Side-chain choices for a minibinder against a bacterial cell surface protein

The target, a bacterial cell surface protein or one domain of it: MEIPGRVTDIQSWAFFGNRLISLNIPDSVTNIGIQAFAGNQLTEVHLPKGIKDIKLGTFASNKLQFVIIPDGVTEIKSDAFINNQLTSVTIPDSVMNIEMNAFRDNRLTKVTLGPETTYSSYSFDSTVEIVGGKLIN

The starting binder, 94 residues long: MRYYLGDVEIEIEYKVLGNGLVKIKIKVVDEDGNEFRFEAEVPKKYDYKFMQKFLKKLYKELKKYAEVLGIDVDEVVEFIKKIIAEILEELSKQ

The site is built from target loops. It offers aromatic and aliphatic surface at W13, F16, I34, L56, I82, M100 and Y122, polar groups at S12, Q35, S61 and N83, and charges at K77 and D79. The binder meets it with Y46 in a loop, Y48, Q52, L55, K56 and Y59 on helix 1, and D74, V77, E78, K81 and E89 on helix 2.

Every structure and verdict here comes from computation, with no measured affinity behind it. Each candidate makes one or more replacements in the incumbent, meaning the best binder so far.

1. The first candidate combines Q52N and K56Y on helix 1 with A85D on helix 2. Binder Q52 hydrogen-bonds to target Q35, K56 lies against target W13 and F16, and A85 only grazes target M100. The binder bearing these replacements is predicted to engage the target far more tightly than the starting design does, and becomes the incumbent. N52 hydrogen-bonds to target W13 and touches F16, Y56 rests on target W13, and D85 meets target M100 despite the nearby negative charge of D79. A better fit around the target's aromatic rings may contribute, but no single replacement can take the credit.

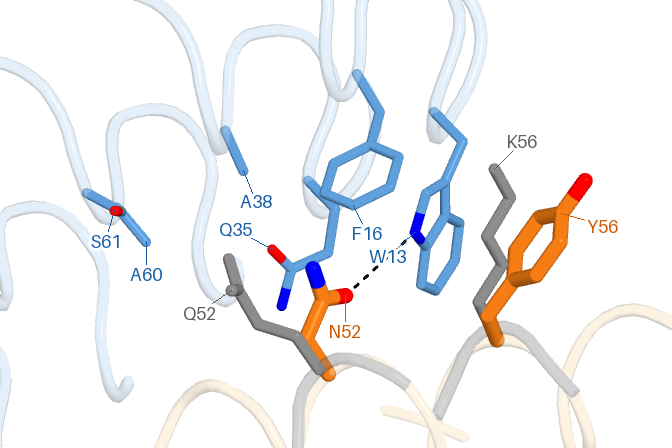
Q52N and K56Y near target W13, F16 and Q35, with old side chains in gray, new ones in orange and target residues in blue. In every panel, a dashed line is a polar contact in that particular model; the discussion ignores those that don't recur across predictions.

2. Here Y48D, Y56R and Y59H are examined together on helix 1. Binder Y48 hydrogen-bonds to target S61 and touches I82 and N83, Y56 contacts target W13, and Y59 contacts target S12 and W13. Predicted binding is greatly diminished, so the incumbent stays. D48 hydrogen-bonds to target S61 and N83 but sits near D105, while R56 lies on target W13 and F16, and H59 on target W13 and I34. Repulsion from target D105 or the loss of tyrosine surface could be responsible, and this candidate cannot separate them.

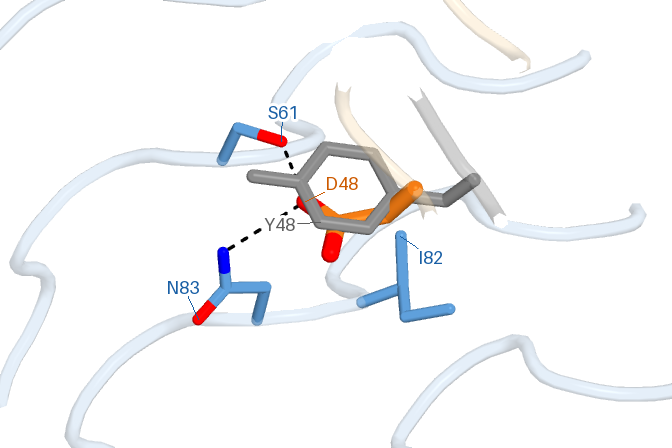
Y48D beside target S61, I82 and N83.

3. E89V changes a helix 2 glutamate that leans on target M100 and Y122. The sequence containing it is expected to bind more tightly, and V89 is carried forward. Valine keeps the same partners. A methionine and a tyrosine ring offer no countercharge to a carboxylate, so a small nonpolar side chain probably suits this patch better.

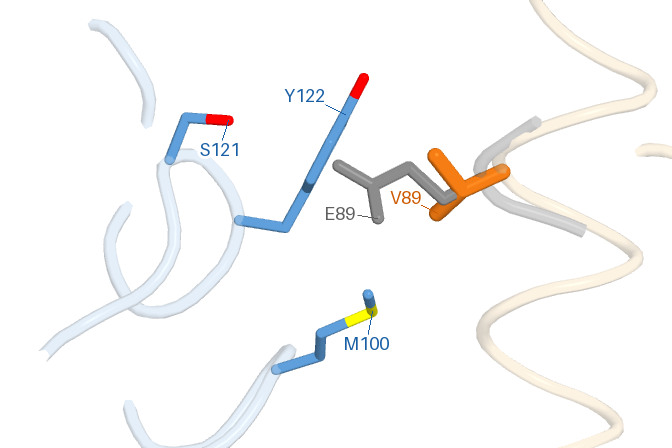
E89V with target M100, S121 and Y122.

4. E78D shortens a helix 2 residue that touches target I34, K55 and L56, hydrogen-bonds to the L56 backbone and forms a salt bridge with K77. In the model, the binder bearing E78D engages the target about as tightly as the incumbent does, and E78 stays. D78 retains only the salt bridge and comes near the like charge of target E99, while binder K82 gains a salt bridge to E99. That new pairing may offset the losses.

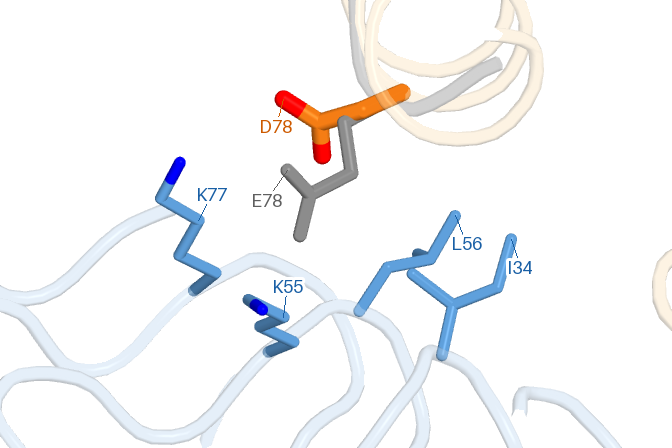
E78D with target I34, K55, L56 and K77.

5. Next, K81E is examined, reversing the charge of a helix 2 lysine that lies on target L56 and pairs with D79. Computed binding is diminished by it, and K81 stays. E81 still touches target L56 and adds a hydrogen bond to S78, but it now places an acid beside target D79. Trading attraction for repulsion is the likely cost.

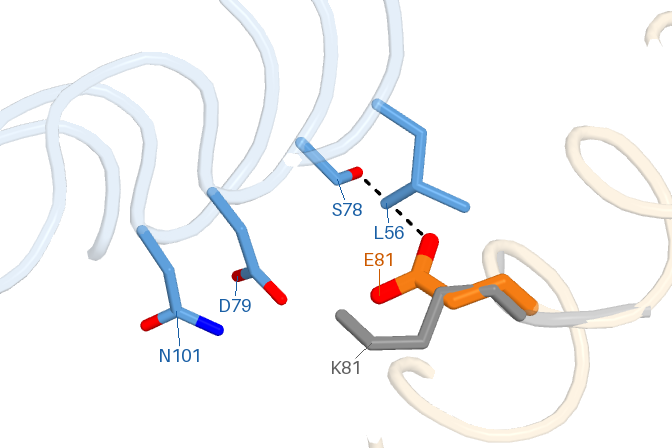
K81E among target L56, S78, D79 and N101.

6. Y59H now appears alone, replacing the helix 1 tyrosine that contacts target S12 and W13. The sequence containing it binds with essentially unchanged predicted tightness, and the incumbent stands. H59 keeps target W13 and exchanges S12 for I34, so the smaller ring seems an adequate substitute. This suggests that Y59H by itself does not account for the drop in candidate 2.

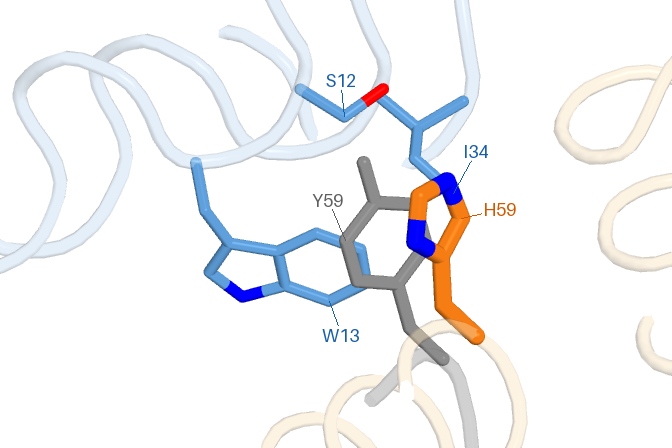
Y59H beside target S12, W13 and I34.

7. Y59I puts a branched aliphatic side chain in place of that same tyrosine, next to target S12 and W13. The binder bearing it is predicted to engage the target far less tightly than the incumbent does, and is set aside. I59 touches target W13 and I34, binder L55 loses target W13 and gains Q35, and binder Y46 gains target I82. Histidine reaches the same partners as isoleucine without a penalty, which suggests that a flat ring matters more here than hydrophobicity.

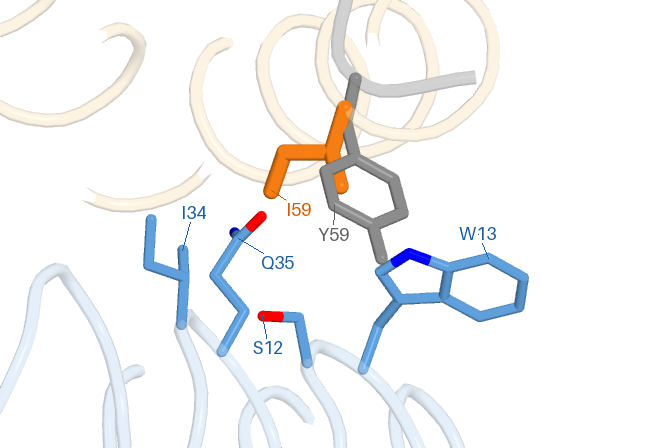
Y59I with target S12, W13, I34 and Q35.

8. Here Y56L is examined, at another helix 1 tyrosine resting on target W13. Modelled binding is practically unaffected, and Y56 is retained. Leucine also lies against target W13. Binder position 56 apparently can cover the tryptophan without an aromatic ring or a hydroxyl.

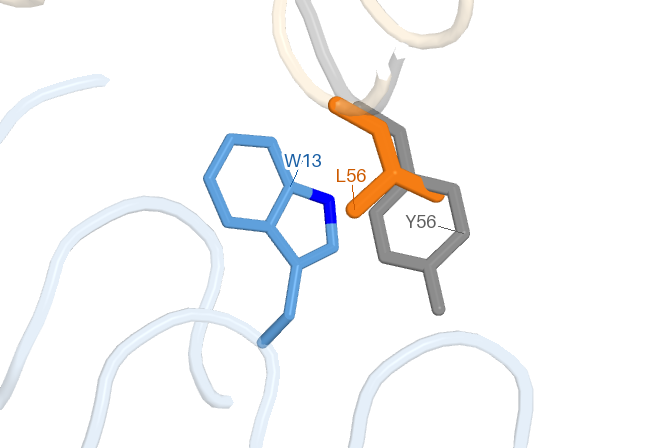
Y56L next to target W13.

9. Y48A removes a helix 1 ring that, in the incumbent, leans on target I82. The sequence containing it is computed to bind more tightly and becomes the incumbent. A48 touches target I82 and N83. Binder Y46 gains target I82, N52 hydrogen-bonds to target S61, and Y56 reaches target F16. Meanwhile binder Y59 loses target S12, and E78 loses its polar links to target K77 and the L56 backbone. Such scattered changes suggest that removing bulk lets the binder settle into a better overall fit.

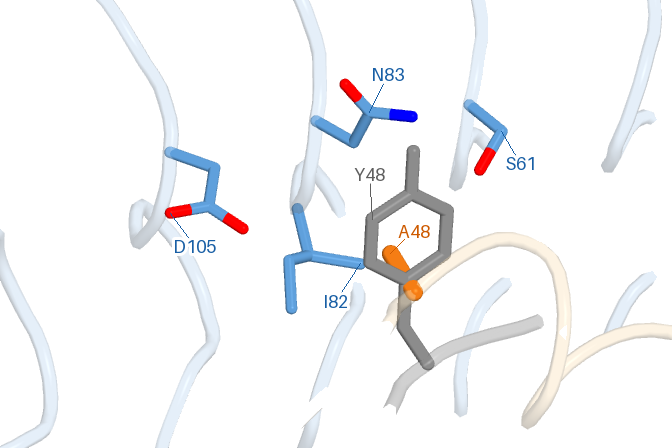
Y48A near target S61, I82, N83 and D105.

10. D85M replaces the helix 2 aspartate that touches target M100 and sits close to the acidic D79. The binder bearing it is expected to engage the target far less tightly than the incumbent does, so D85 stays. M85 contacts target M100 and N101, while binder V89 loses target M100 and Y46 loses target R104. The longer side chain may disturb neighboring contacts, though these changes do not clearly explain so large a drop.

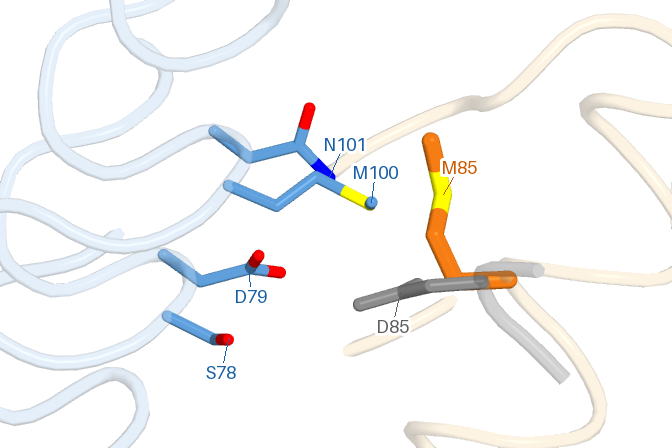
D85M with target S78, D79, M100 and N101.

11. This candidate combines D74M, E78I and D85L on helix 2. Binder D74 hydrogen-bonds to target S12 and touches I34, E78 lies on target I34 and L56, and D85 meets target M100. Predicted binding is sharply diminished, and the incumbent stays. The model cannot place this binder reliably, so there are no new contacts to interpret. Making all three acids hydrophobic may remove polar features that orient the helix, but their individual roles are unresolved.

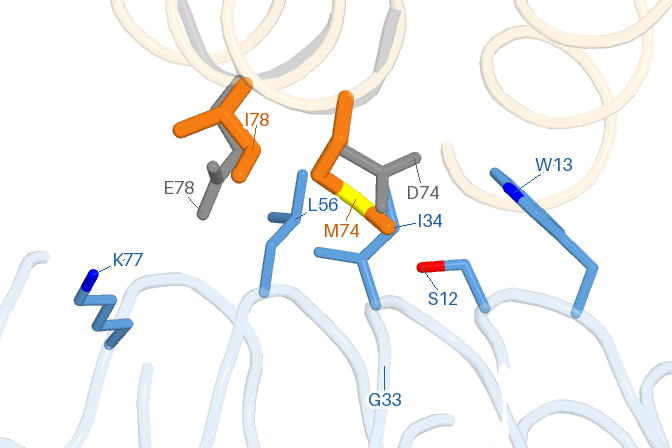
D74M and E78I, with the variant laid onto the earlier design's pose, near target S12, I34, L56 and K77.

12. I83V trims a helix 2 residue that has no persistent contact with the target. The sequence containing it is modelled to bind with about the same tightness, and I83 is kept. Valine likewise stays out of the interface, as one might expect of a conservative replacement away from the site.

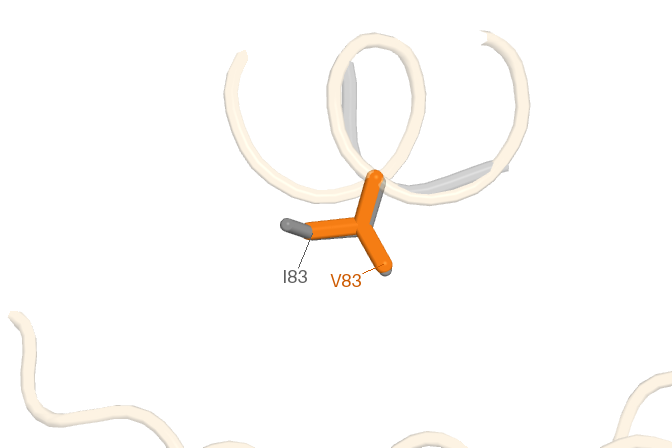
I83V, with no target residue close enough to draw.

13. A48F, L55K and Y59I come together on helix 1. Binder A48 touches target I82 and N83, L55 sits among target W13, Q35 and L56, and Y59 rests on target W13. The binder bearing them is predicted to engage the target far less tightly than the incumbent does, and none is kept. No dependable bound arrangement emerges. Y59I is already costly alone in candidate 7; renewed bulk at 48 and a charge in the largely nonpolar surroundings of 55 may add to that.

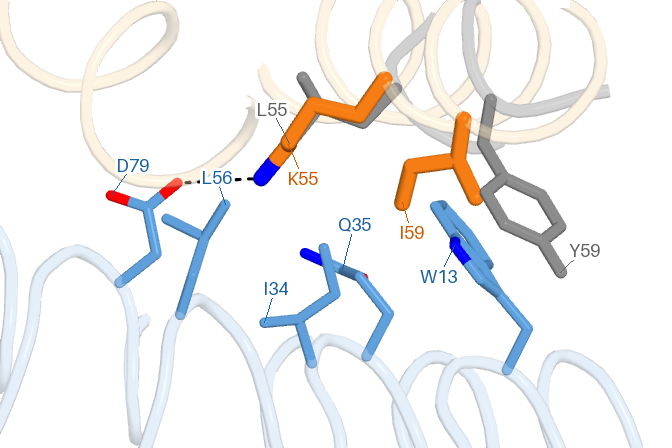
L55K and Y59I with target W13, I34, Q35 and L56.

14. Here N52Q is examined, restoring the original glutamine where the helix 1 asparagine touches target F16 and hydrogen-bonds to S61. Computed binding is essentially unaffected, and N52 stays. Q52 preserves those interactions and adds target A60, while binder A48 loses target N83. The gain and the loss may roughly cancel.

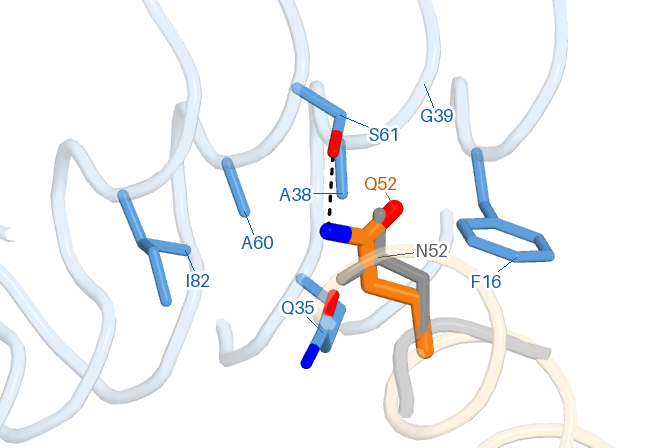
N52Q near target F16, Q35, A60, S61 and I82.

15. K49D reverses the charge of a helix 1 lysine that only brushes target S61 and N83. The sequence containing it is predicted to bind more tightly and takes over as incumbent. D49 hydrogen-bonds to target S61 and N83, and target W13 now contacts binder V77 instead of L55. The short carboxylate probably helps by accepting hydrogen bonds from this polar patch, which a lysine side chain cannot do.

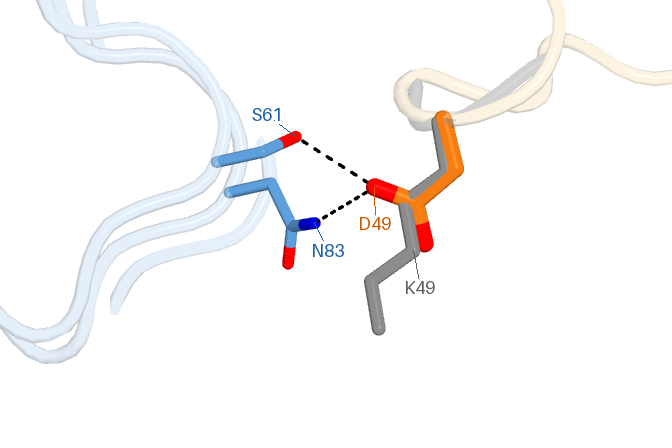
K49D beside target S61 and N83.

16. K82H alters a helix 2 lysine with no lasting target contact in the incumbent. The binder bearing it is expected to engage the target about as tightly as the incumbent does, so K82 remains. H82 finds no regular partner either. Binder L55 regains target W13 and loses Q35, and binder V77 leaves target W13, suggesting that these contacts can rearrange at little cost.

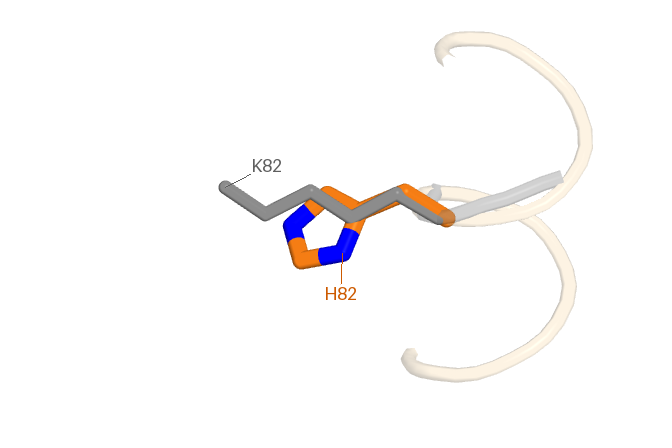
K82H, with no target residue near enough to be shown.

17. N52Q is examined again, now with binder D49 present. In this incumbent, N52 touches target F16 and hydrogen-bonds to Q35 as well as S61. Predicted binding is diminished, and N52 stays. Q52 keeps target F16 and S61 and adds A60, but gives up Q35. Binder A48 loses target N83, L55 loses target Q35, and V77 moves from target W13 to I34. Compared with candidate 14, the longer amide seems to have a more developed polar network to disrupt.

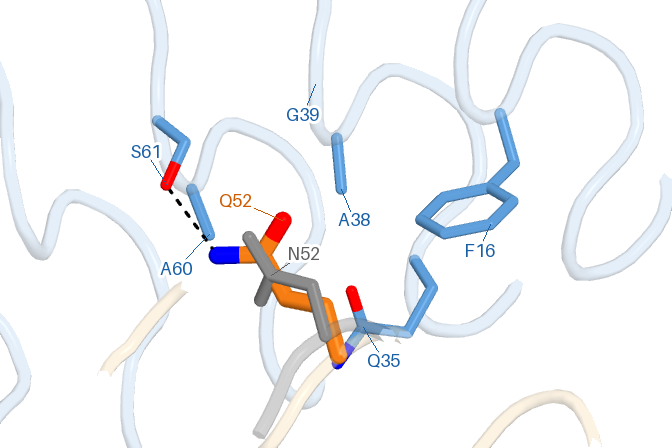
N52Q among target F16, Q35, A60 and S61.

The best design overall is candidate 15, which carries Y48A, K49D, Q52N, K56Y, A85D and E89V. It is predicted to bind far more tightly than the starting design, and its interface is modelled with confidence.

Its sequence: MRYYLGDVEIEIEYKVLGNGLVKIKIKVVDEDGNEFRFEAEVPKKYDADFMNKFLYKLYKELKKYAEVLGIDVDEVVEFIKKIIDEILVELSKQ

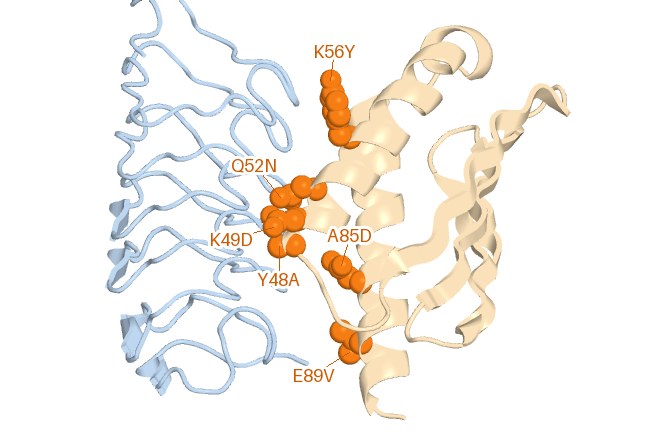
The whole final complex, with the target in pale blue, the binder in pale orange and side chains that differ from the start as orange spheres.

So what does this target want from a binder? On helix 1, the predictions favor a small residue at 48 against target I82 and N83, an aspartate at 49 for target S61 and N83, and an asparagine at 52 for target Q35 and S61. Glutamine matches asparagine there only before D49 is introduced. Around target W13, they favor a flat ring at binder position 59, either tyrosine or histidine, while position 56 accepts tyrosine or leucine.

On helix 2, they favor lysine at 81 opposite target D79, aspartate over methionine at 85, and valine over glutamate at 89 against target M100 and Y122. Position 78 tolerates either acid where tested, and the replacements tried at 82 and 83 make little difference. Binder Y46 and D74 hydrogen-bond to target D79 and S12 respectively, and L55 and V77 add packing, though none of these is tested alone.

The predictions argue against isoleucine at 59, glutamate at 81, methionine at 85, and making 74, 78 and 85 hydrophobic together. Added hydrophobicity is therefore no general route to tighter predicted binding here: each side chain has to suit the shape and polarity of the target patch it faces.